User: The target is a cupin domain-containing protein from Pseudomonadota, possibly a single domain of it: MSTQAGTILNGEGEVFANSHGSVERIVLHAGGSIARHNHPGQDVIVTVLSGGLDVVLDDGEKHPLYAGDTLAFNGRHYFAADATADTVAIHTTIRE

The starting binder is a nanobody: EVQLVESGGGLVQAGGSLRLSCVASGIDMEGTKMAWYRQPPGNERDWVATILQYIYDYADSVKGRFTVSRDNAKNTLYLQMNSLEPEDTATYYCWDSKGDIWGQGTLVTVSS

Modelled complex:
């Protein structure tokens, strides 16, 4: 029987979710992509742990991210990205 | 019972295009990691492309030429193959991560 208060979450995909938001761990090879989508009613936070992402918001606003960078935006905006290297990133949504 | 059935393979000349389909039954492919693999004659299975939710990933040898997609209403995974080369000749397999399940494969032959 486990009594641990904390759990290490290191899988690919959705690693945590509740009524307040979600956390997704993204793993991509160089040249992989995150398809255009949005999260209405939520704020979105993307952090690059390793590698890099060329992010485009609303099909035009470009944000190149490198390891250590965090991008935050309102989820009504559309997000897409291409990995510029083998990349690990964390994608978090928070309900407004 | 989970089943994956590939189709769409055939003989095509270099430079041509094919679209492969993988129809799933017994599984809801939305939210499940799915992939295409290929096995060239006499060789091991090689990874081709992966789809997980919004995440699309490709082997270097197919980037810019192949596109993975899915239609959740039809529970079908697709692989659009353009600018085919003789080295793309292989049996192509659909794979599902949840059940570690493979389809029977569909043969693609690309001639010079």
């Amino acid at each position: 029987m486990s009594t641990q208060a904390g759990t290490i979450l290191n899988g690919e995909g959705e690693v945590f979710a509740n009524s307040h938001g979600s956390v997704e761990r993204i793993v991509l090879h160089a040249g992989g992509s995150i398809a255009r989508h949005n999260h209405p009613g939520q704020d979105v936070i993307v952090t690059v742990l390793s590698g890099g992402l060329d992010v485009v918001l609303d099909d035009g606003e470009k944000h190149p991210l490198y390891a250590g960078d965090t991008l935050a935006f309102n989820g009504r905006h559309y997000f897409a990205a291409d990995a510029t290297a083998d990349t690990v990133a964390i994608h978090t949504t928070i309900r407004e | 019972e989970v089943q994956l059935v590939e189709s769409g393979g055939g003989l095509v000349q270099a430079g041509g295009s094919l679209r492969l389909s993988c129809v799933a039954s017994g599984i809801d492919m939305e939210g499940t990691k799915m992939a295409w693999y290929r096995q060239p004659p006499g060789n091991e299975r090689d990874w081709v492309a992966t789809i997980l939710q919004y995440i699309y990933d490709y082997a270097d040898s197919v980037k810019g030429r192949f596109t993975v997609s899915r239609d959740n209403a039809k529970n079908t995974l697709y692989l659009q193959m353009n600018s085919l080369e003789p080295e793309d000749t292989a049996t192509y397999y659909c794979w599902d991560s949840k059940g570690d399940i493979w389809g029977q494969g569909t043969l693609v032959t690309v001639s010079s």

Where does it sit?

Reply: The site takes in target strand residues E24, I26 to L28 and G31 to I34, with loop residues E12, G13, H29, A30, A35 and H37. The nanobody meets it through CDR2, K33 in CDR1, and framework residues W47 and K63. Numbering is sequential along each chain, not an antibody scheme. All structures and effects on binding here are computed, not measured. Each mutant edits the nanobody and is compared with the reference, the best design so far.

User: What does Q53->Y do in CDR2?

Reply: It is predicted to be harmful. Q53 only grazes target E24, and with tyrosine the complex cannot be placed reliably. Losing so faint a contact explains little, though the ring may be hard to accommodate.

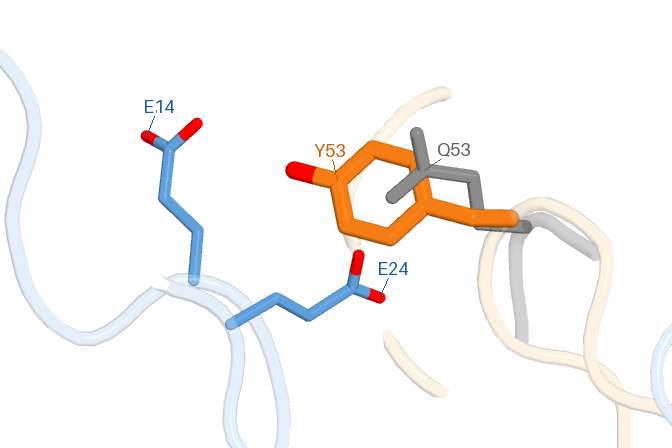
Q53->Y near target E14 and E24, with the old side chain gray, the new one orange and target residues blue. These views use one predicted model apiece and draw its polar contacts as dashes; the description keeps to bonds found in a majority of the models.

User: And K33->R/Y54->R/Y56->I?

Reply: The combination is predicted to be harmful, and yields no dependable pose. In the reference, K33 forms a salt bridge with target E12. Binder Y54 and Y56 make backbone hydrogen bonds with target A35 and S33, and lie against target H37 and A35, respectively. No single edit can be blamed.

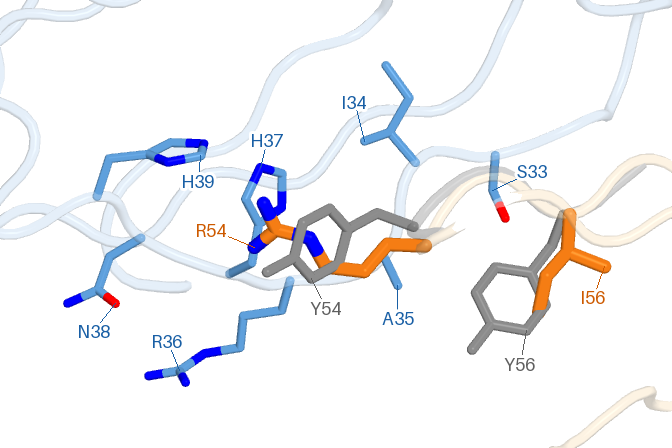
Y54->R/Y56->I overlaid on the reference pose, beside target S33 to H39.

User: What about K33->N/L52->N/Y54->F?

Reply: This mutant is predicted to be harmful, with an uncertain placement. It removes the positive charge paired with target E12, makes the leucine resting on E12 polar, and takes the hydroxyl off the ring beside target H37. Their effects cannot be separated.

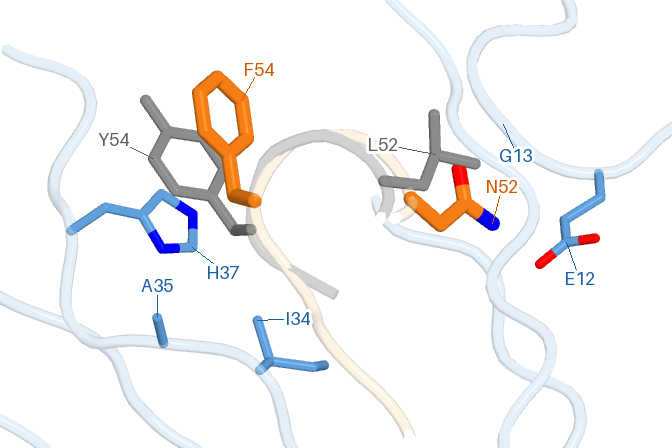
L52->N/Y54->F overlaid on the reference pose, with target E12, G13, I34, A35 and H37.

User: How does Y56->R fare?

Reply: It is predicted to be harmless, about level with the reference, which stays. Arginine loses the packing on target A35 but keeps the backbone hydrogen bond with target S33. That bond needs no particular side chain, which may explain the tolerance.

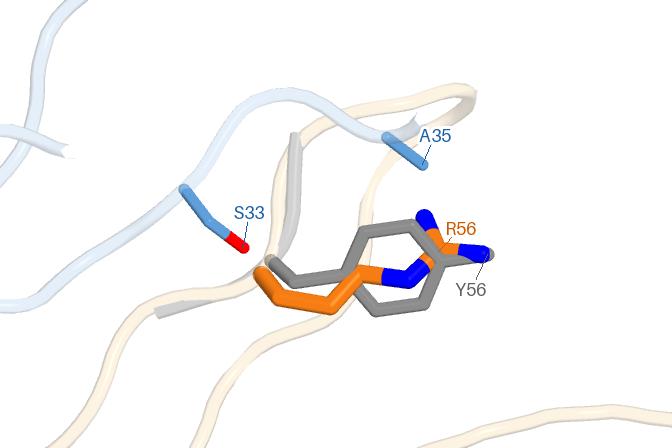
Y56->R beside target S33 and A35.

User: And D57->S?

Reply: That edit is predicted to be harmful. D57, in CDR2, rests against target L28 and H29 and hydrogen-bonds to both the backbone and side chain of H29. Serine gives no trustworthy pose, perhaps because it is too short for those contacts.

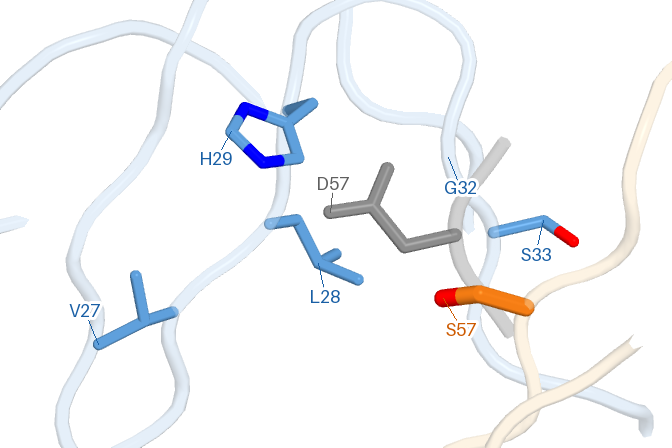
D57->S among target V27, L28, H29, G32 and S33.

User: What happens with L52->R/Y54->H/D57->A?

Reply: Together they are predicted to be harmful, and the pose is unresolved. Arginine might complement target E12, but the mutant also shrinks the ring beside target H37 and removes the carboxylate facing target H29, so that pairing cannot be judged.

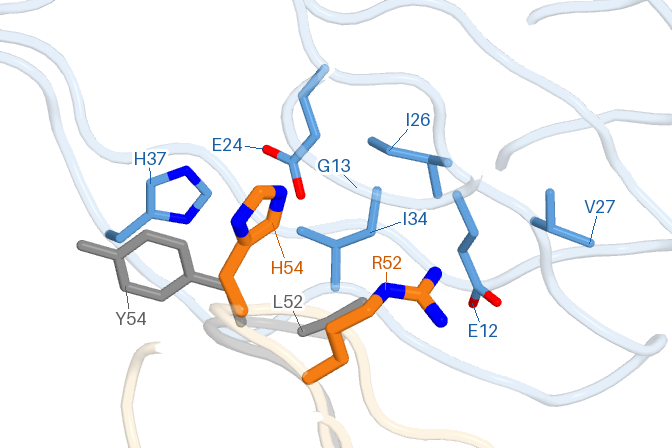
L52->R/Y54->H overlaid on the reference pose, with target residues including E12, G13 and H37.

User: What about K33->Y?

Reply: Tyrosine here is predicted to be harmful, leaving no reliable pose. A neutral ring cannot reproduce lysine's salt bridge with target E12, which is the likely cost.

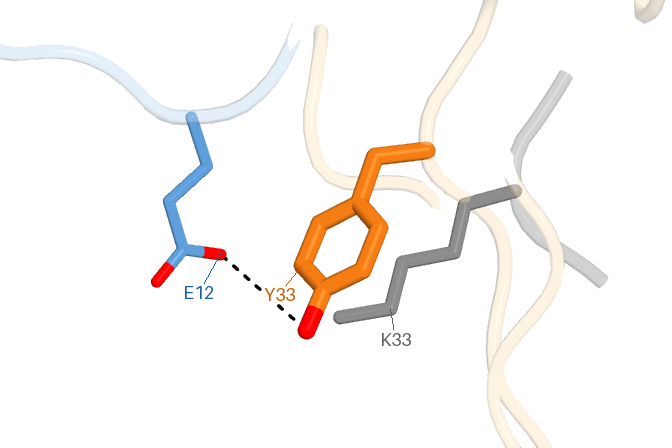
K33->Y beside target E12.

User: And I55->A?

Reply: It is predicted to be helpful, and becomes the reference. I55, in CDR2, packs against target I26, L28 and I34, whereas alanine only brushes these and target S33. Meanwhile, binder L52 gains contact with target G13. Removing hydrophobic packing usually costs something, but here the smaller side chain may let the loop settle better.

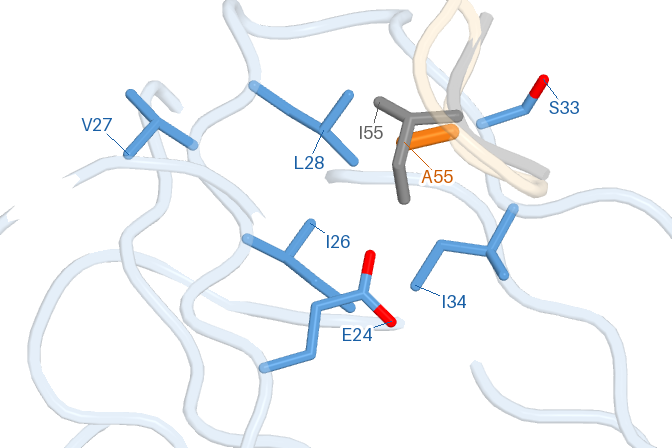
I55->A facing target E24, I26, V27, L28, S33 and I34.

User: With A55 in place, what does Y54->M do?

Reply: This is predicted to be very harmful. Tyrosine lies against target H37 while its backbone bonds to target A35, and methionine gives no convincing pose. A flexible chain may be a poor substitute for a flat ring against histidine.

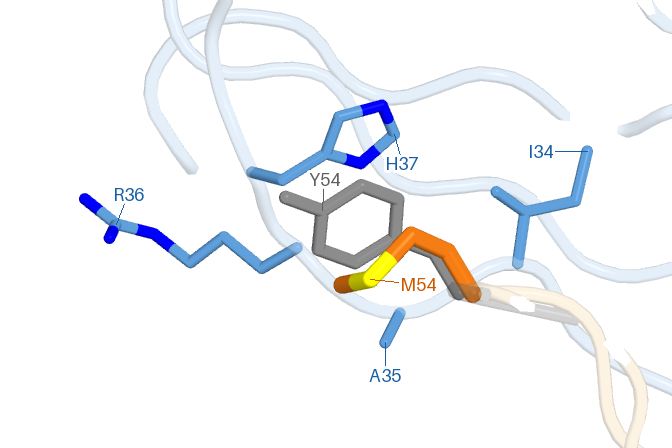
Y54->M beside target I34, A35, R36 and H37.

User: How about E30->D/Q53->D/D57->N?

Reply: The set is predicted to be helpful, and all three edits enter the reference. Binder position 30, in CDR1, has no lasting target contact either way. D53 packs against target E24, despite their like charges. N57 still touches target L28 and H29, and loses the bond to the H29 side chain but bonds to the backbones of both V27 and H29. Binder Y54 also gains packing on target A35. An amide can donate hydrogen bonds, unlike a carboxylate, which plausibly suits exposed backbone, but no edit is isolated.

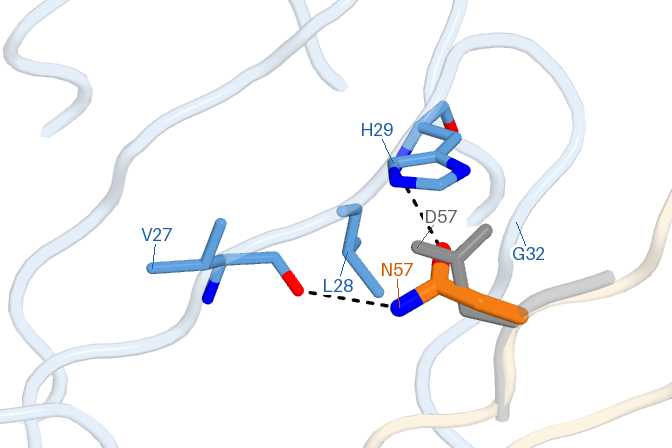
D57->N with target V27, L28, H29 and G32.

User: What does Y56->Q do?

Reply: Glutamine is predicted to be helpful, and is carried forward. It keeps the backbone bond with target S33 and the packing on target A35, and adds another hydrogen bond to S33, the probable source of the gain. Binder D53 also stops packing against target E24.

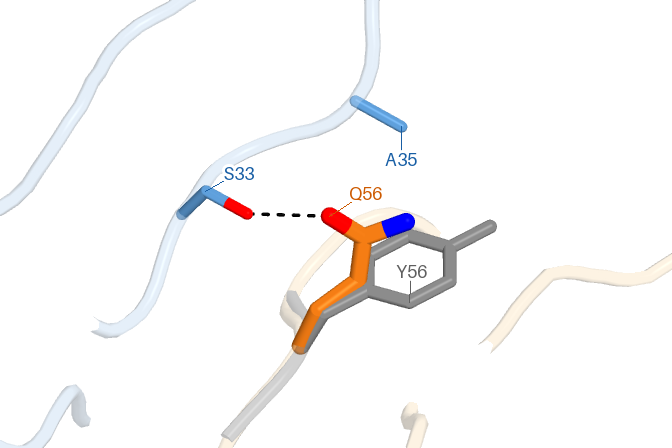
Y56->Q beside target S33 and A35.

User: And K33->G?

Reply: It is predicted to be strongly harmful. The salt bridge with target E12 disappears, and glycine makes no stable contact in its place. Like the tyrosine mutant, this suggests that the charge pair matters.

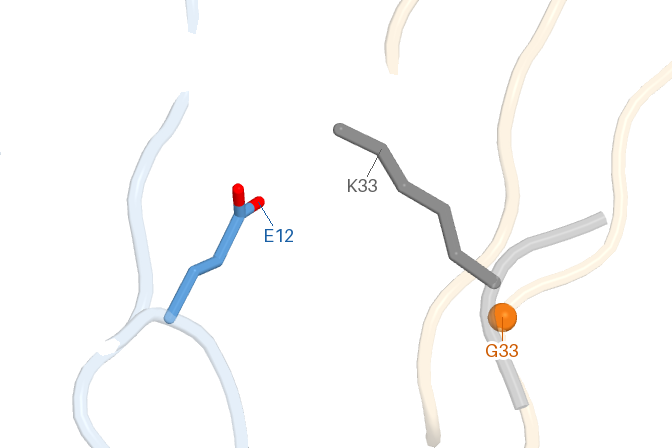
K33->G near target E12.

User: What about Y54->Q?

Reply: This edit is predicted to be very harmful. Glutamine keeps the backbone bond with target A35 and still touches target H37, but both it and binder Q56 lose their packing on A35. The ring may support its neighbour as well as supplying its own surface.

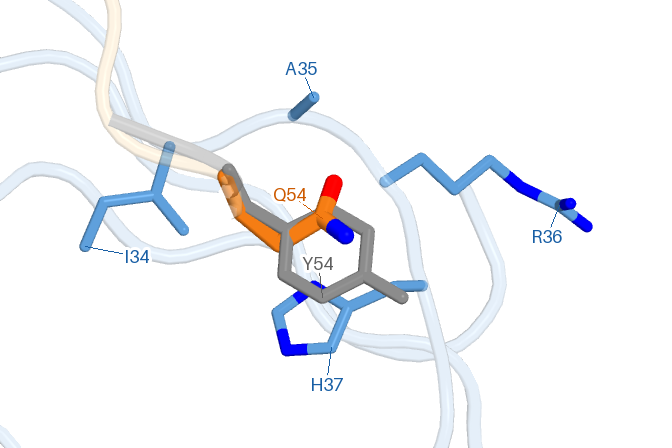
Y54->Q beside target I34, A35, R36 and H37.

User: How does K33->R/L52->F/N57->G fare?

Reply: The trio is predicted to be severely harmful, with no clear pose. It reshapes the charge paired with target E12, enlarges the residue on target E12 and G13, and deletes the amide facing target V27 and H29. Arginine at binder 33 appears only in combinations, so its own effect is unknown.

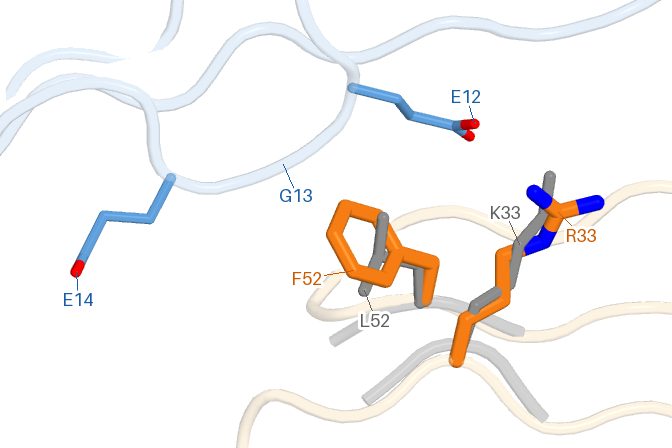
K33->R/L52->F overlaid on the reference pose, with target E12, G13 and E14.

User: And Y54->G?

Reply: Glycine is predicted to be very harmful, and the binder's placement is uncertain. No side chain remains to cover target A35 and H37, and added flexibility may loosen the backbone pairing.

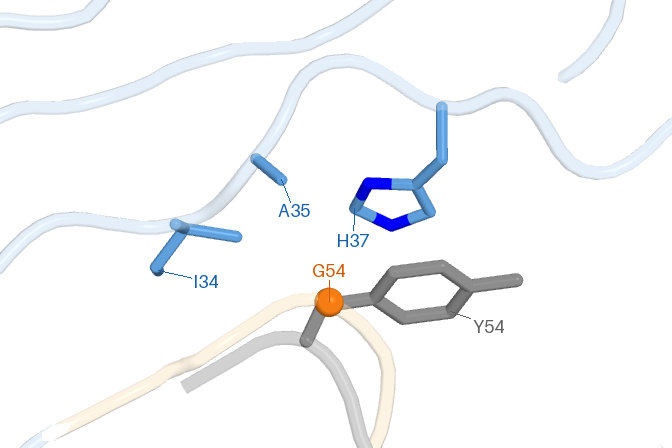
Y54->G beside target I34, A35 and H37.

User: What does L52->Y do?

Reply: It is predicted to be harmful. Tyrosine packs on target E12 and G13 just as leucine does, so the contacts do not explain the drop.

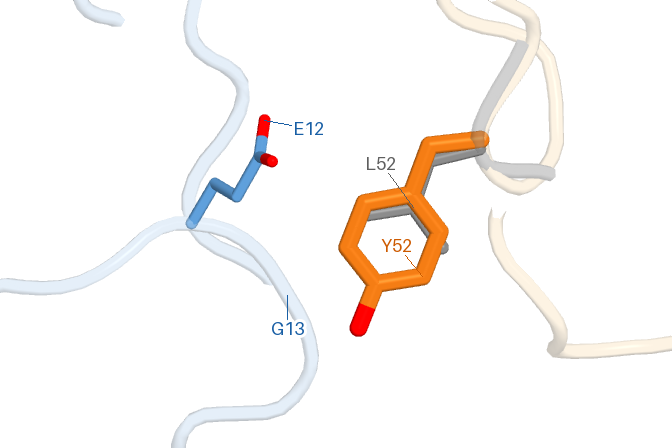
L52->Y against target E12 and G13.

User: What about N57->Y?

Reply: That swap is predicted to be highly harmful, with no credible pose. Asparagine touches target L28 and bonds to the backbone of target V27 and H29, an arrangement that a bulky ring probably cannot match.

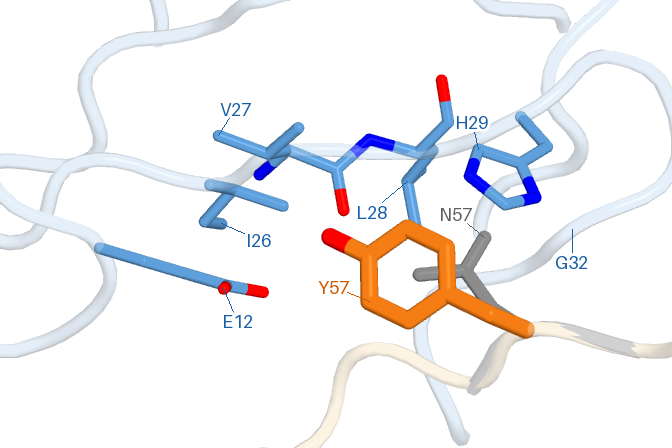
N57->Y overlaid on the reference pose, with target residues including V27, L28 and H29.

User: And L52->E?

Reply: Glutamate is predicted to be very harmful. The packing on target E12 and G13 gives way to a negative charge close to E12. Repulsion and lost packing probably both contribute.

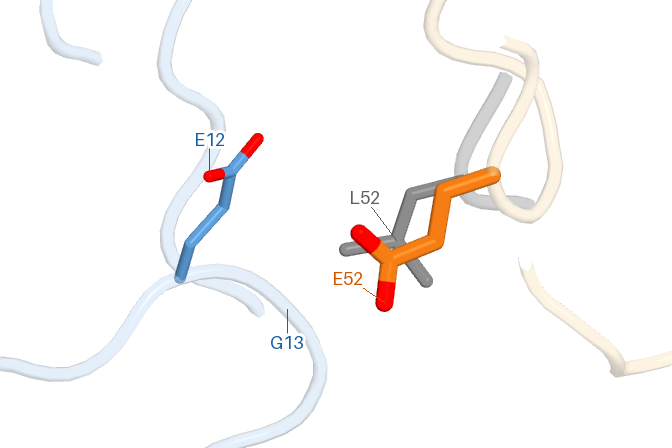
L52->E near target E12 and G13.

User: What happens with L52->A?

Reply: It is predicted to be strongly harmful. Alanine only skims target E12 and E24 and loses G13, while binder Q56 loses its packing on target A35. Leucine's bulk seems to help seat the loop.

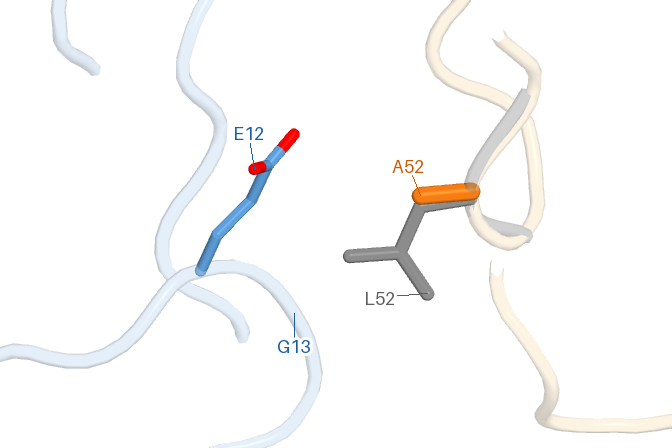
L52->A near target E12 and G13.

User: Which design is best overall?

Reply: The one carrying E30->D/Q53->D/I55->A/Y56->Q/D57->N: EVQLVESGGGLVQAGGSLRLSCVASGIDMDGTKMAWYRQPPGNERDWVATILDYAQNYADSVKGRFTVSRDNAKNTLYLQMNSLEPEDTATYYCWDSKGDIWGQGTLVTVSS

It is predicted to be far better than the start, with moderate confidence in its modelled interface.

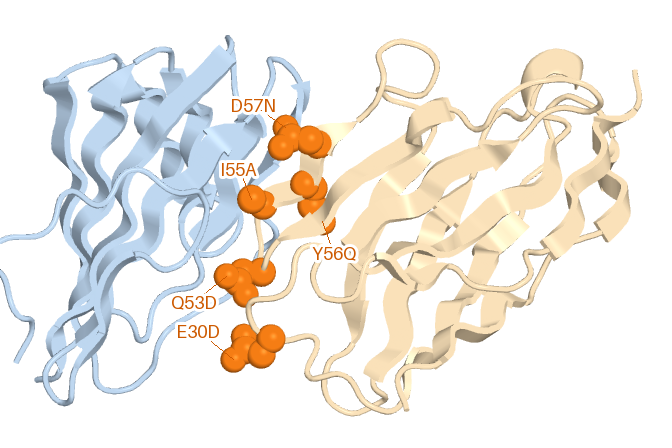
The final complex, with the target pale blue, the binder pale orange and the changed side chains as orange spheres.

User: So what does this target want from a binder?

Reply: The predictions favor lysine at binder 33 to pair with target E12, and leucine at 52 to cover target E12 and G13. They favor tyrosine at 54 against target A35 and H37, and a small side chain at 55, alanine over isoleucine. Glutamine at 56 suits target S33, while the backbones of binder 54 and 56 pair with the target's. Asparagine at 57 suits the backbone of target V27 and H29, although its benefit appears only alongside D30 and D53. Binder W47 and K63 contact target H29 and A30, but are never varied.

The predictions argue against losing the charge at binder 33, replacing the ring at 54, or putting tyrosine at 53. They also disfavor serine or tyrosine at 57, and alanine, glutamate or tyrosine at 52.